# Tuning a helical minibinder against a four helix bundle protein

A phenylalanine near the end of the target chain offers a broad ring for a binder to lean on. The target is a four helix bundle protein, and the site combines that last helical stretch with the start of the chain.

Target sequence: MIVCLNLIFTAMNFRFESLDIWKESIDLTNILFDIADLAEEKKKYKFAEQLNGAALSISNNIAEGSGSYSNKDFANFLNISRRSIFECANILHVYEKRRIITEDQRLNLNDKLLELSKKIHFFRKSLIN

Starting minibinder, 92 residues: SLAALKDFYGRLFLAMADELAQMKDKNPEAKAELKEVRREGRKHAKIPVDDPDLAEKLKEVAKIAIRNMFIIERIAKEVEEAEEEEEGEEEQ

Predicted starting complex, target first:
Amino acid sequence: MIVCLNLIFTAMNFRFESLDIWKESIDLTNILFDIADLAEEKKKYKFAEQLNGAALSISNNIAEGSGSYSNKDFANFLNISRRSIFECANILHVYEKRRIITEDQRLNLNDKLLELSKKIHFFRKSLIN
Amino acid sequence: SLAALKDFYGRLFLAMADELAQMKDKNPEAKAELKEVRREGRKHAKIPVDDPDLAEKLKEVAKIAIRNMFIIERIAKEVEEAEEEEEGEEEQ
Repeated sequence: MIVCLNLIFTAMNFRFESLDIWKESIDLTNILFDIADLAEEKKKYKFAEQLNGAALSISNNIAEGSGSYSNKDFANFLNISRRSIFECANILHVYEKRRIITEDQRLNLNDKLLELSKKIHFFRKSLIN
Repeated sequence: SLAALKDFYGRLFLAMADELAQMKDKNPEAKAELKEVRREGRKHAKIPVDDPDLAEKLKEVAKIAIRNMFIIERIAKEVEEAEEEEEGEEEQ
């Protein structure tokens, strides 16, 4: 019954709003924005801009892809979303080297990024069968 | 309008497919039903919005959608129960 109501609700709203990968990507994007704020507080504005852009690209590509008319096109957007996750992971290594974040913070974020990347991968495979 | 209702069912087929896709690797029936729901969605998409028989065709689509939603609810419950069973075993 709860699943049936959620399906009807999704049909009345945007497709991406019911996707677990999208919900998790929004939370992760928000966390990465908080991390970028640490760079901004240290007046490292270009580092903040780069992380904000890469982080937002994760959720944007899931949402935009969900509006695709074909599963192939959606899968391509999901691949771009995964690549944005890798970009974030690289930027966070730089953040650690520049002492914007600690190693413990980077490792925690790395785990979240890897987990989301795996979920996007499995969902992408389900679109192309 | 009939056009709006047709569009709603199109979006409902996509929502049903997405739900099944998120369970595809967890339940073999989800994989099979995903293929069927996608086939039904493509067939629905081919109905012209100005089809003179649209109202009757949408009545049949509604029956298909209701049947699919109950199947998806059952599969989701089976997946949830299987995951809870695995968590309980790991805690022991």

All structures and outcomes here were computed from models of the interface, and none was measured. Each round tested one binder change against the best design so far, called the reference.

## Round 1: F8W

F8, on the binder's first helix, lay against target I8, A11 and M12. With tryptophan there, the predicted grip on the target loosened. No reliable pose emerged, but the larger double ring may have fitted this hydrophobic patch poorly.

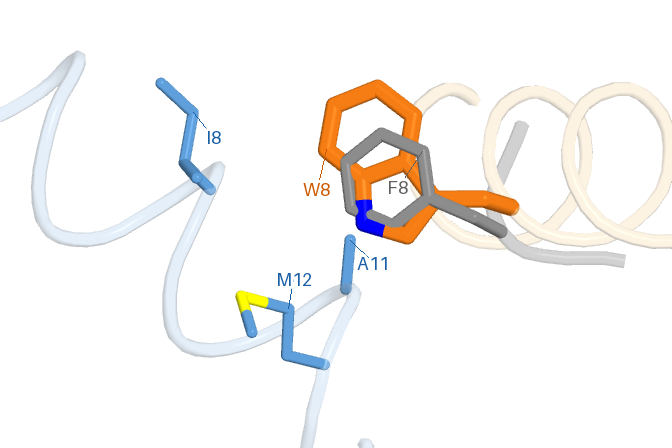
F8W beside target I8, A11 and M12, with the old side chain gray, the new one orange and target residues blue. Each close-up shows one of several predicted models, with close polar atoms joined by dashes; the text goes by what most predictions agree on, which may be fewer bonds.

## Round 2: F8H

Histidine next replaced the same phenylalanine over target I8, A11 and M12. Predicted affinity fell far below the reference, and the binder could not be placed with confidence. A smaller, polar ring is probably a poor partner for these nonpolar side chains.

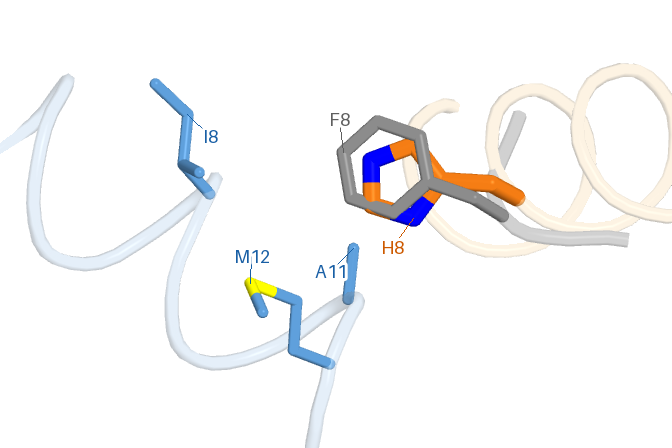
F8H with target I8, A11 and M12.

## Round 3: E19K

Binder E19, further along helix 1, touched target L7. The lysine version was predicted to stick better and became the reference. K19 still touched that leucine, while binder E73 gained packing against target C4. Lysine's longer hydrocarbon stem may suit a leucine neighbor, though the contacts do not establish why the charge reversal helped.

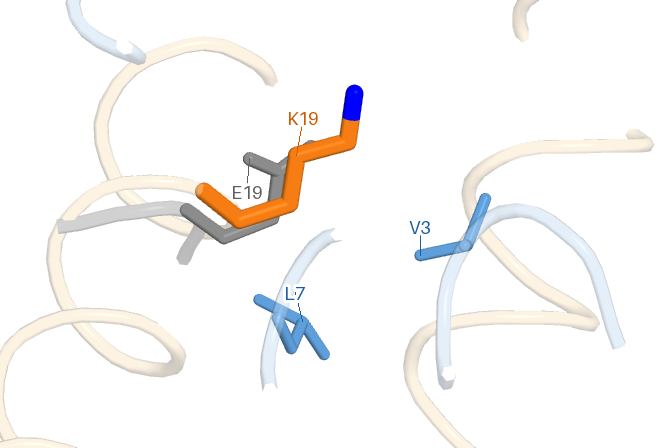
E19K with target V3 and L7.

## Round 4: A21I

A21 on helix 1 rested on target F123. Isoleucine tightened the modelled grip, so it was carried forward along with K19. The new side chain reached both F123 and S126 of the target, although binder D18 stopped packing against target R15. The extra nonpolar bulk likely covered surface that alanine had left open.

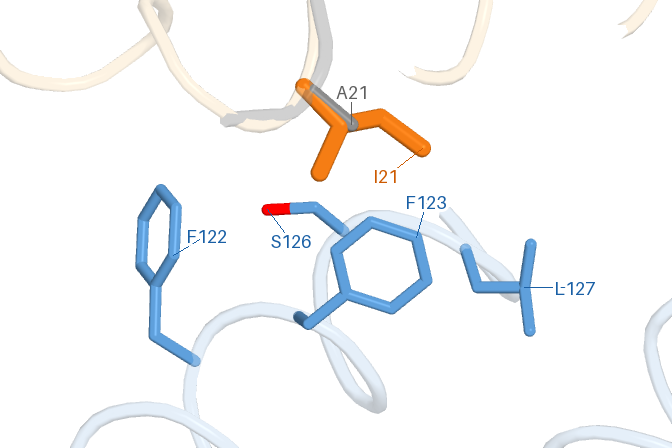
A21I with target F122, F123, S126 and L127.

## Round 5: E73K

E73, on binder helix 3, hydrogen bonded to the backbone of target M1 and I2 and packed against M1, V3 and C4. Computed affinity dropped sharply with lysine, and no dependable pose remained. Exposed backbone NH groups at the start of a helix favor an acceptor such as glutamate, a role lysine cannot fill, which may explain the loss.

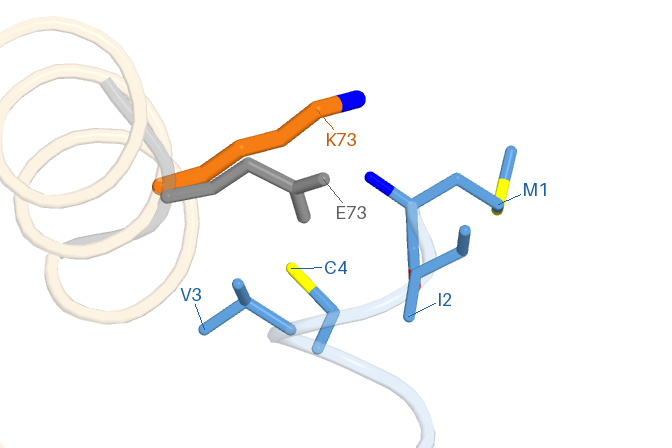
E73K overlaid on the reference pose, with target M1, I2, V3 and C4.

## Round 6: D25G

Binder D25 on helix 1 only grazed target F122. The glycine variant was expected to stick less well than the reference. The faint contact persisted, so the interface offers little explanation; glycine's flexibility may have weakened the helix.

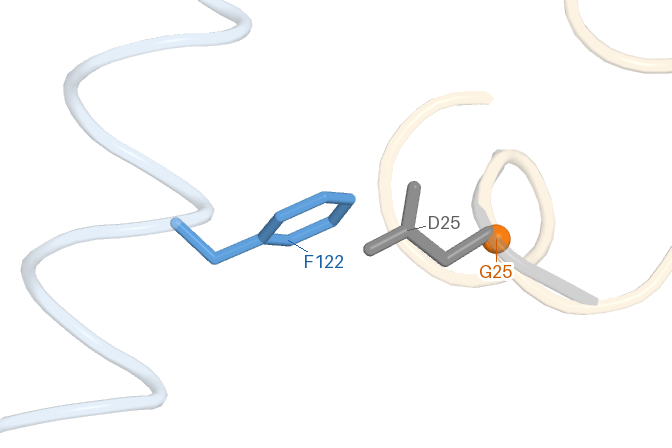
D25G beside target F122.

## Round 7: F8I

Isoleucine took the place of binder F8 against target I8, A11 and M12. The predicted grip became much looser, with no trustworthy pose. Taken with tryptophan and histidine, this suggests that the patch prefers phenylalanine's particular size and flat, nonpolar shape.

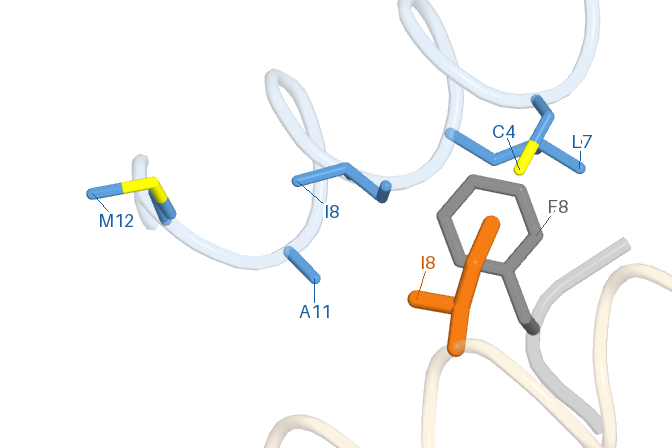
F8I with target C4, L7, I8, A11 and M12.

## Round 8: I21Y

Binder I21 packed against target F123 and S126. With tyrosine, predicted affinity stayed about level, and the reference kept isoleucine. Y21 preserved that packing and added hydrogen bonds to the backbone of target F122 and F123. Elsewhere, binder L14 met target R15 and binder R38 gained a hydrogen bond to target S126, but binder Q22 lost target F123. The extra contacts brought no clear net benefit.

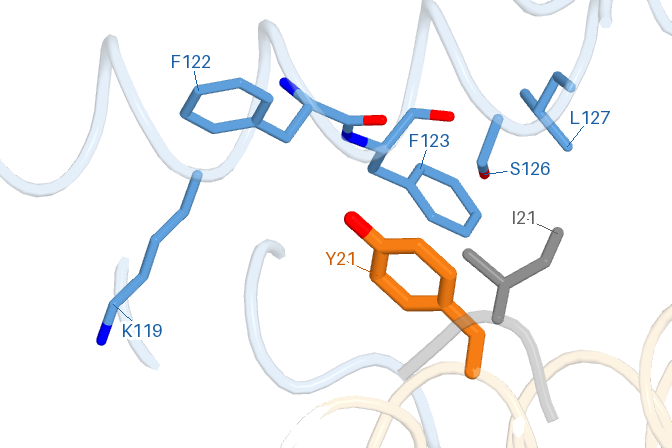
I21Y with target K119, F122, F123, S126 and L127.

## Round 9: L12E

L12 on binder helix 1 sat against target L7 and A11. The binder bearing glutamate was predicted to stick far worse, and its placement was uncertain. Burying a charge against these nonpolar residues would cost it its surrounding water with little in return.

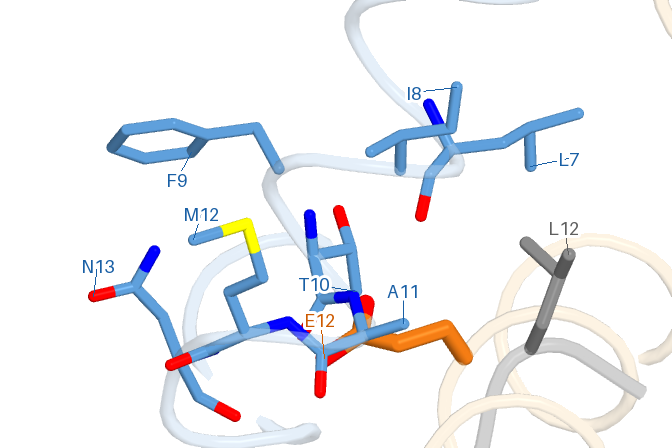
L12E overlaid on the reference pose, with target L7 through N13.

## Round 10: Q22R

Q22 on binder helix 1 hydrogen bonded to the backbone of target D20 and touched target L19, D20 and F123. Arginine greatly loosened the computed grip, leaving no convincing pose. Despite the nearby aspartate, a long, charged side chain probably could not reproduce the amide's fit against the backbone.

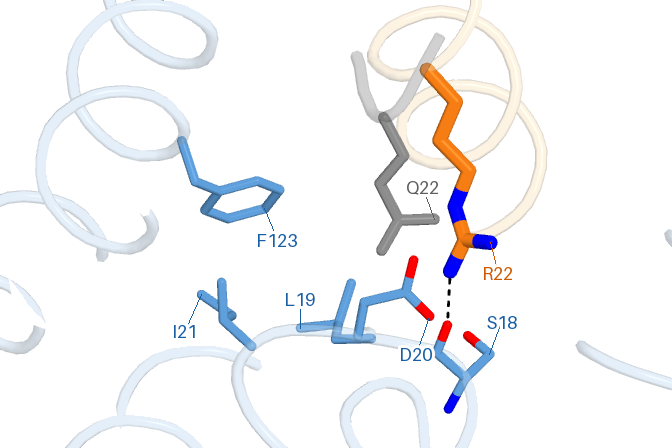
Q22R with target S18, L19, D20, I21 and F123.

## Round 11: K24A

Binder K24, also on helix 1, lay against target S126. Predicted affinity was far lower with alanine, and the complex could not be modelled reliably. A methyl group presumably fell short of the serine, although that contact alone hardly accounts for so large a loss.

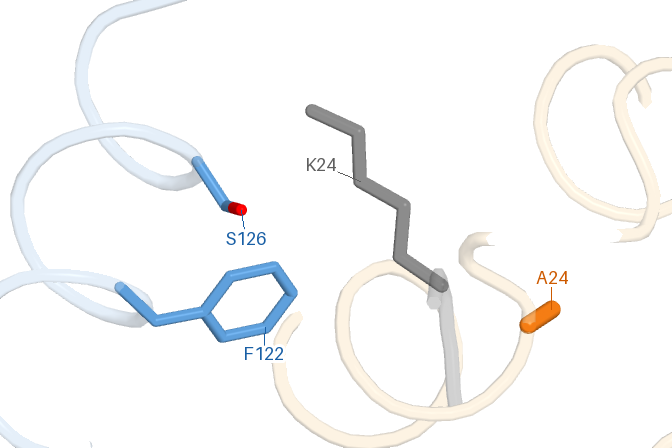
K24A overlaid on the reference pose, with target F122 and S126.

## Round 12: R38I

R38 reached from binder helix 2 to hydrogen bond with the backbone of target S126. The isoleucine version was expected to stick much worse, and it had no well-defined pose. Carbonyls near the end of a helix welcome a positively charged donor, and isoleucine likely left this one without a partner.

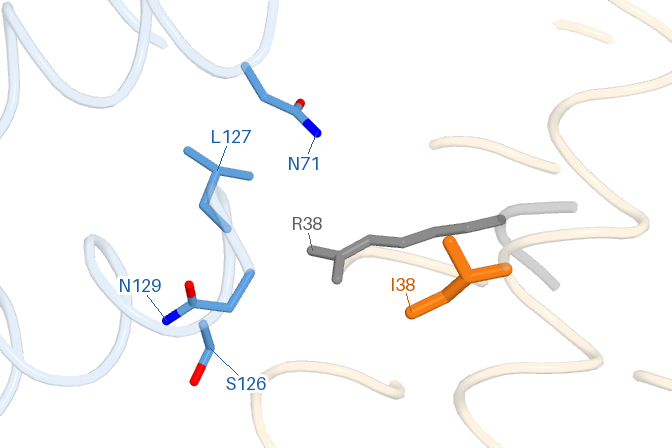
R38I overlaid on the reference pose, with target N71, S126, L127 and N129.

## Round 13: A17S

Binder A17 on helix 1 had no consistent contact with the target. Serine tightened the predicted grip and joined K19 and I21 in the reference. It made no steady contact either, but neighboring D18 now packed against target F123. A small shift in how the helix sat is possible, though the cause remained unclear.

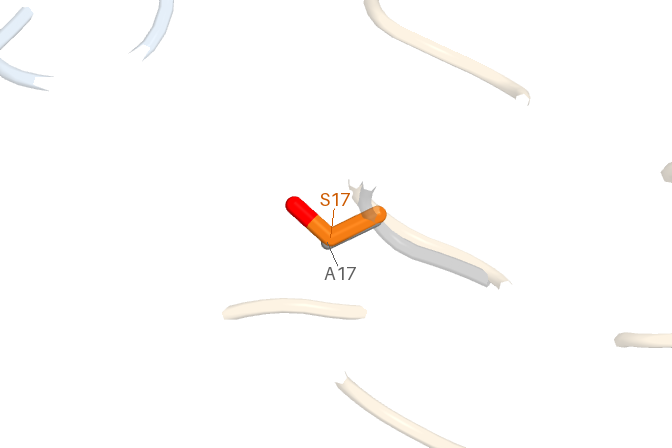
A17S, with no target residue near enough to be drawn.

## Round 14: M69W

M69 on binder helix 3 nestled against target C4, L7 and I8. With tryptophan, modelled affinity fell far short of the reference, and no confident placement was found. The rigid ring system was probably too bulky for a space that flexible methionine could follow.

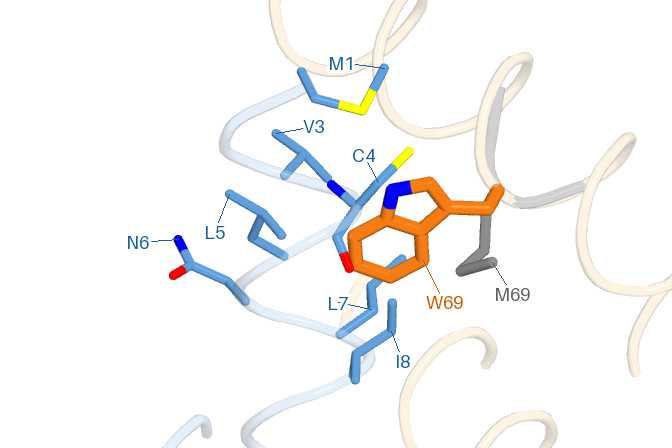
M69W overlaid on the reference pose, with target M1 and V3 through I8.

## Round 15: M69L

Leucine was then tried in place of the same methionine, against target C4, L7 and I8. This binder was predicted to stick less well. L69 kept those contacts and binder E73 added backbone hydrogen bonds to target V3 and C4, but binder M16 lost target L7. The branched side chain may have disturbed packing around that leucine.

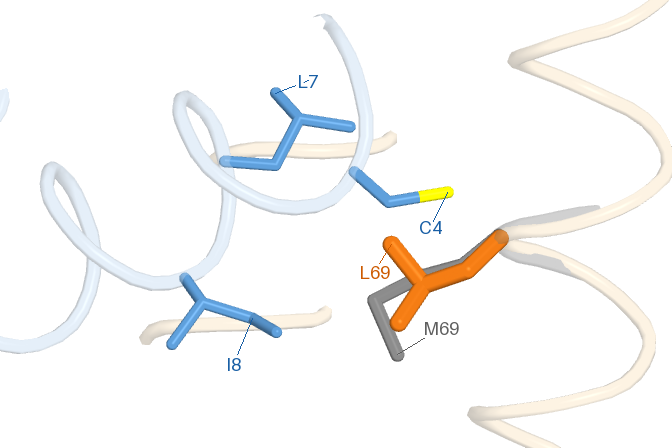
M69L with target C4, L7 and I8.

## Round 16: E73W

Tryptophan replaced binder E73, which bonded to the backbone of target M1 and I2 and touched M1, V3 and C4. The computed grip loosened. W73 merely brushed those last residues, and the hydrogen bonds were gone. As with lysine, the missing acceptor was the likely problem.

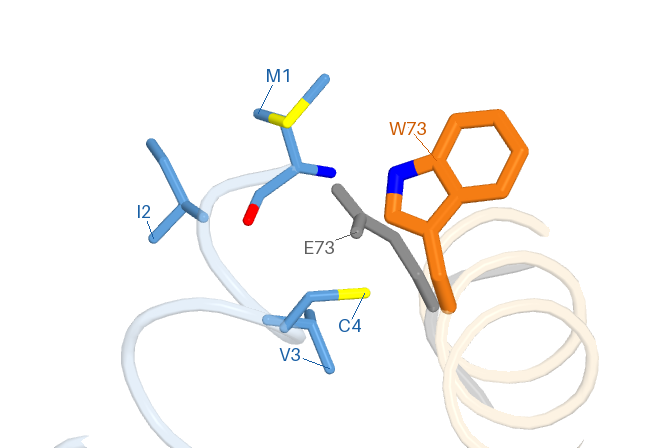
E73W with target M1, I2, V3 and C4.

## Round 17: I21S

Binder I21, lying on target F123 and S126, was changed to serine. Predicted affinity dropped steeply. S21 touched only F123, binder D18 lost that same ring, and binder K24 lost a hydrogen bond to target S126, while binder E73 gained one to the backbone of target C4. Since isoleucine and tyrosine both outdid the small residues, this position seems to need bulk.

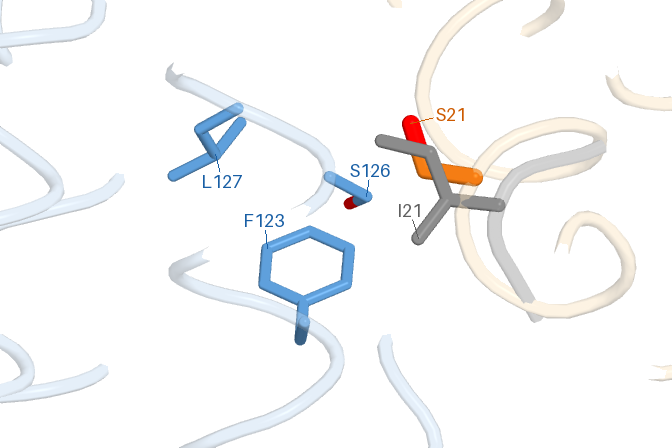
I21S with target F123, S126 and L127.

## Round 18: R38L

By now binder R38 hydrogen bonded to the backbone of both target S126 and L127. With leucine in its place, the binder was expected to stick far worse and had no credible pose. Like isoleucine, leucine lacks arginine's reach and its donor groups, which probably explains both results.

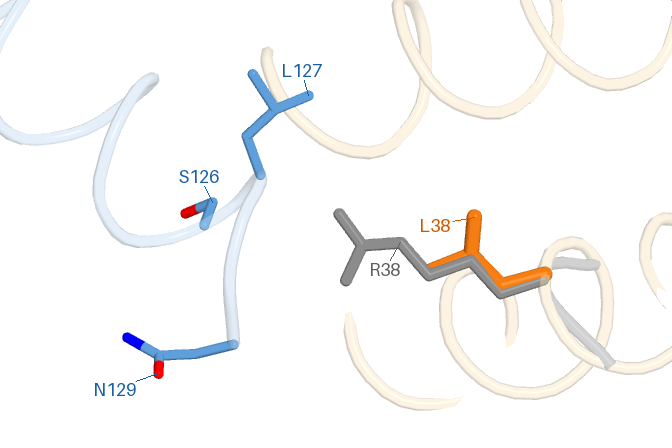
R38L overlaid on the reference pose, with target S126, L127 and N129.

## Round 19: Q22A

Binder Q22 bonded to the backbone of target D20 and packed against D20 and F123. Alanine loosened the predicted grip. A22 scarcely reached D20, and binder K19 lost contact with target L7. Together with the arginine result, this points to a need for a medium-length side chain that can make the backbone bond.

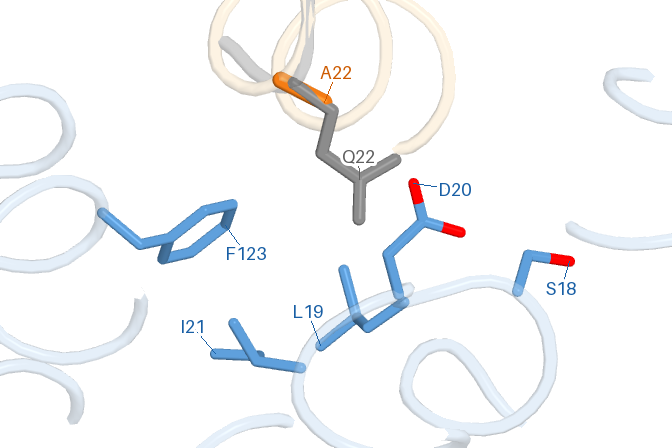
Q22A with target S18, L19, D20, I21 and F123.

## The resulting design

The best design carried A17S, E19K and A21I, and its predicted binding was far better than that of the start, with a confidently modelled interface.

Final sequence: SLAALKDFYGRLFLAMSDKLIQMKDKNPEAKAELKEVRREGRKHAKIPVDDPDLAEKLKEVAKIAIRNMFIIERIAKEVEEAEEEEEGEEEQ

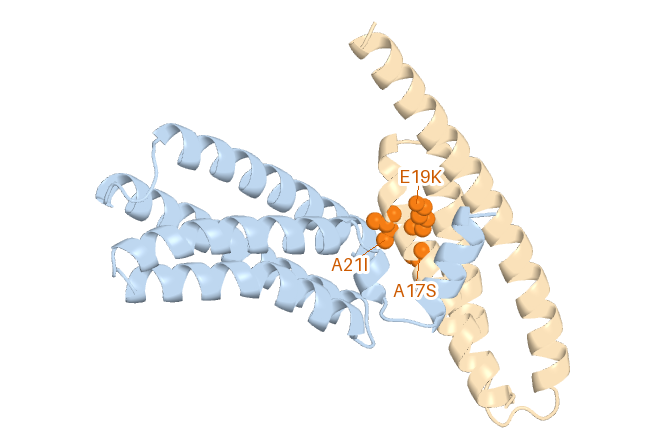
The final complex, with the target pale blue, the binder pale orange and the changed side chains as orange spheres.

## What this target wants from a binder

Against the nonpolar face formed by target C4, L7, I8, A11 and M12, the predictions favor closely fitted hydrophobic side chains: binder F8, L12 and M69. Target F123 and S126 call for a substantial residue at binder position 21, where isoleucine and tyrosine did about equally well.

The models also favor polar partners for the target's backbone: binder E73 at the start of the chain, Q22 at target D20, and R38 at target S126 and L127. Lysine was preferred at binder positions 19 and 24 and serine at 17, for less certain reasons.

On these predictions, avoid reshaping the side chains at binder positions 8 and 69, putting a negative charge at 12, shrinking 21 or 24, placing glycine at 25, or giving up the backbone hydrogen bonds made by 22, 38 and 73.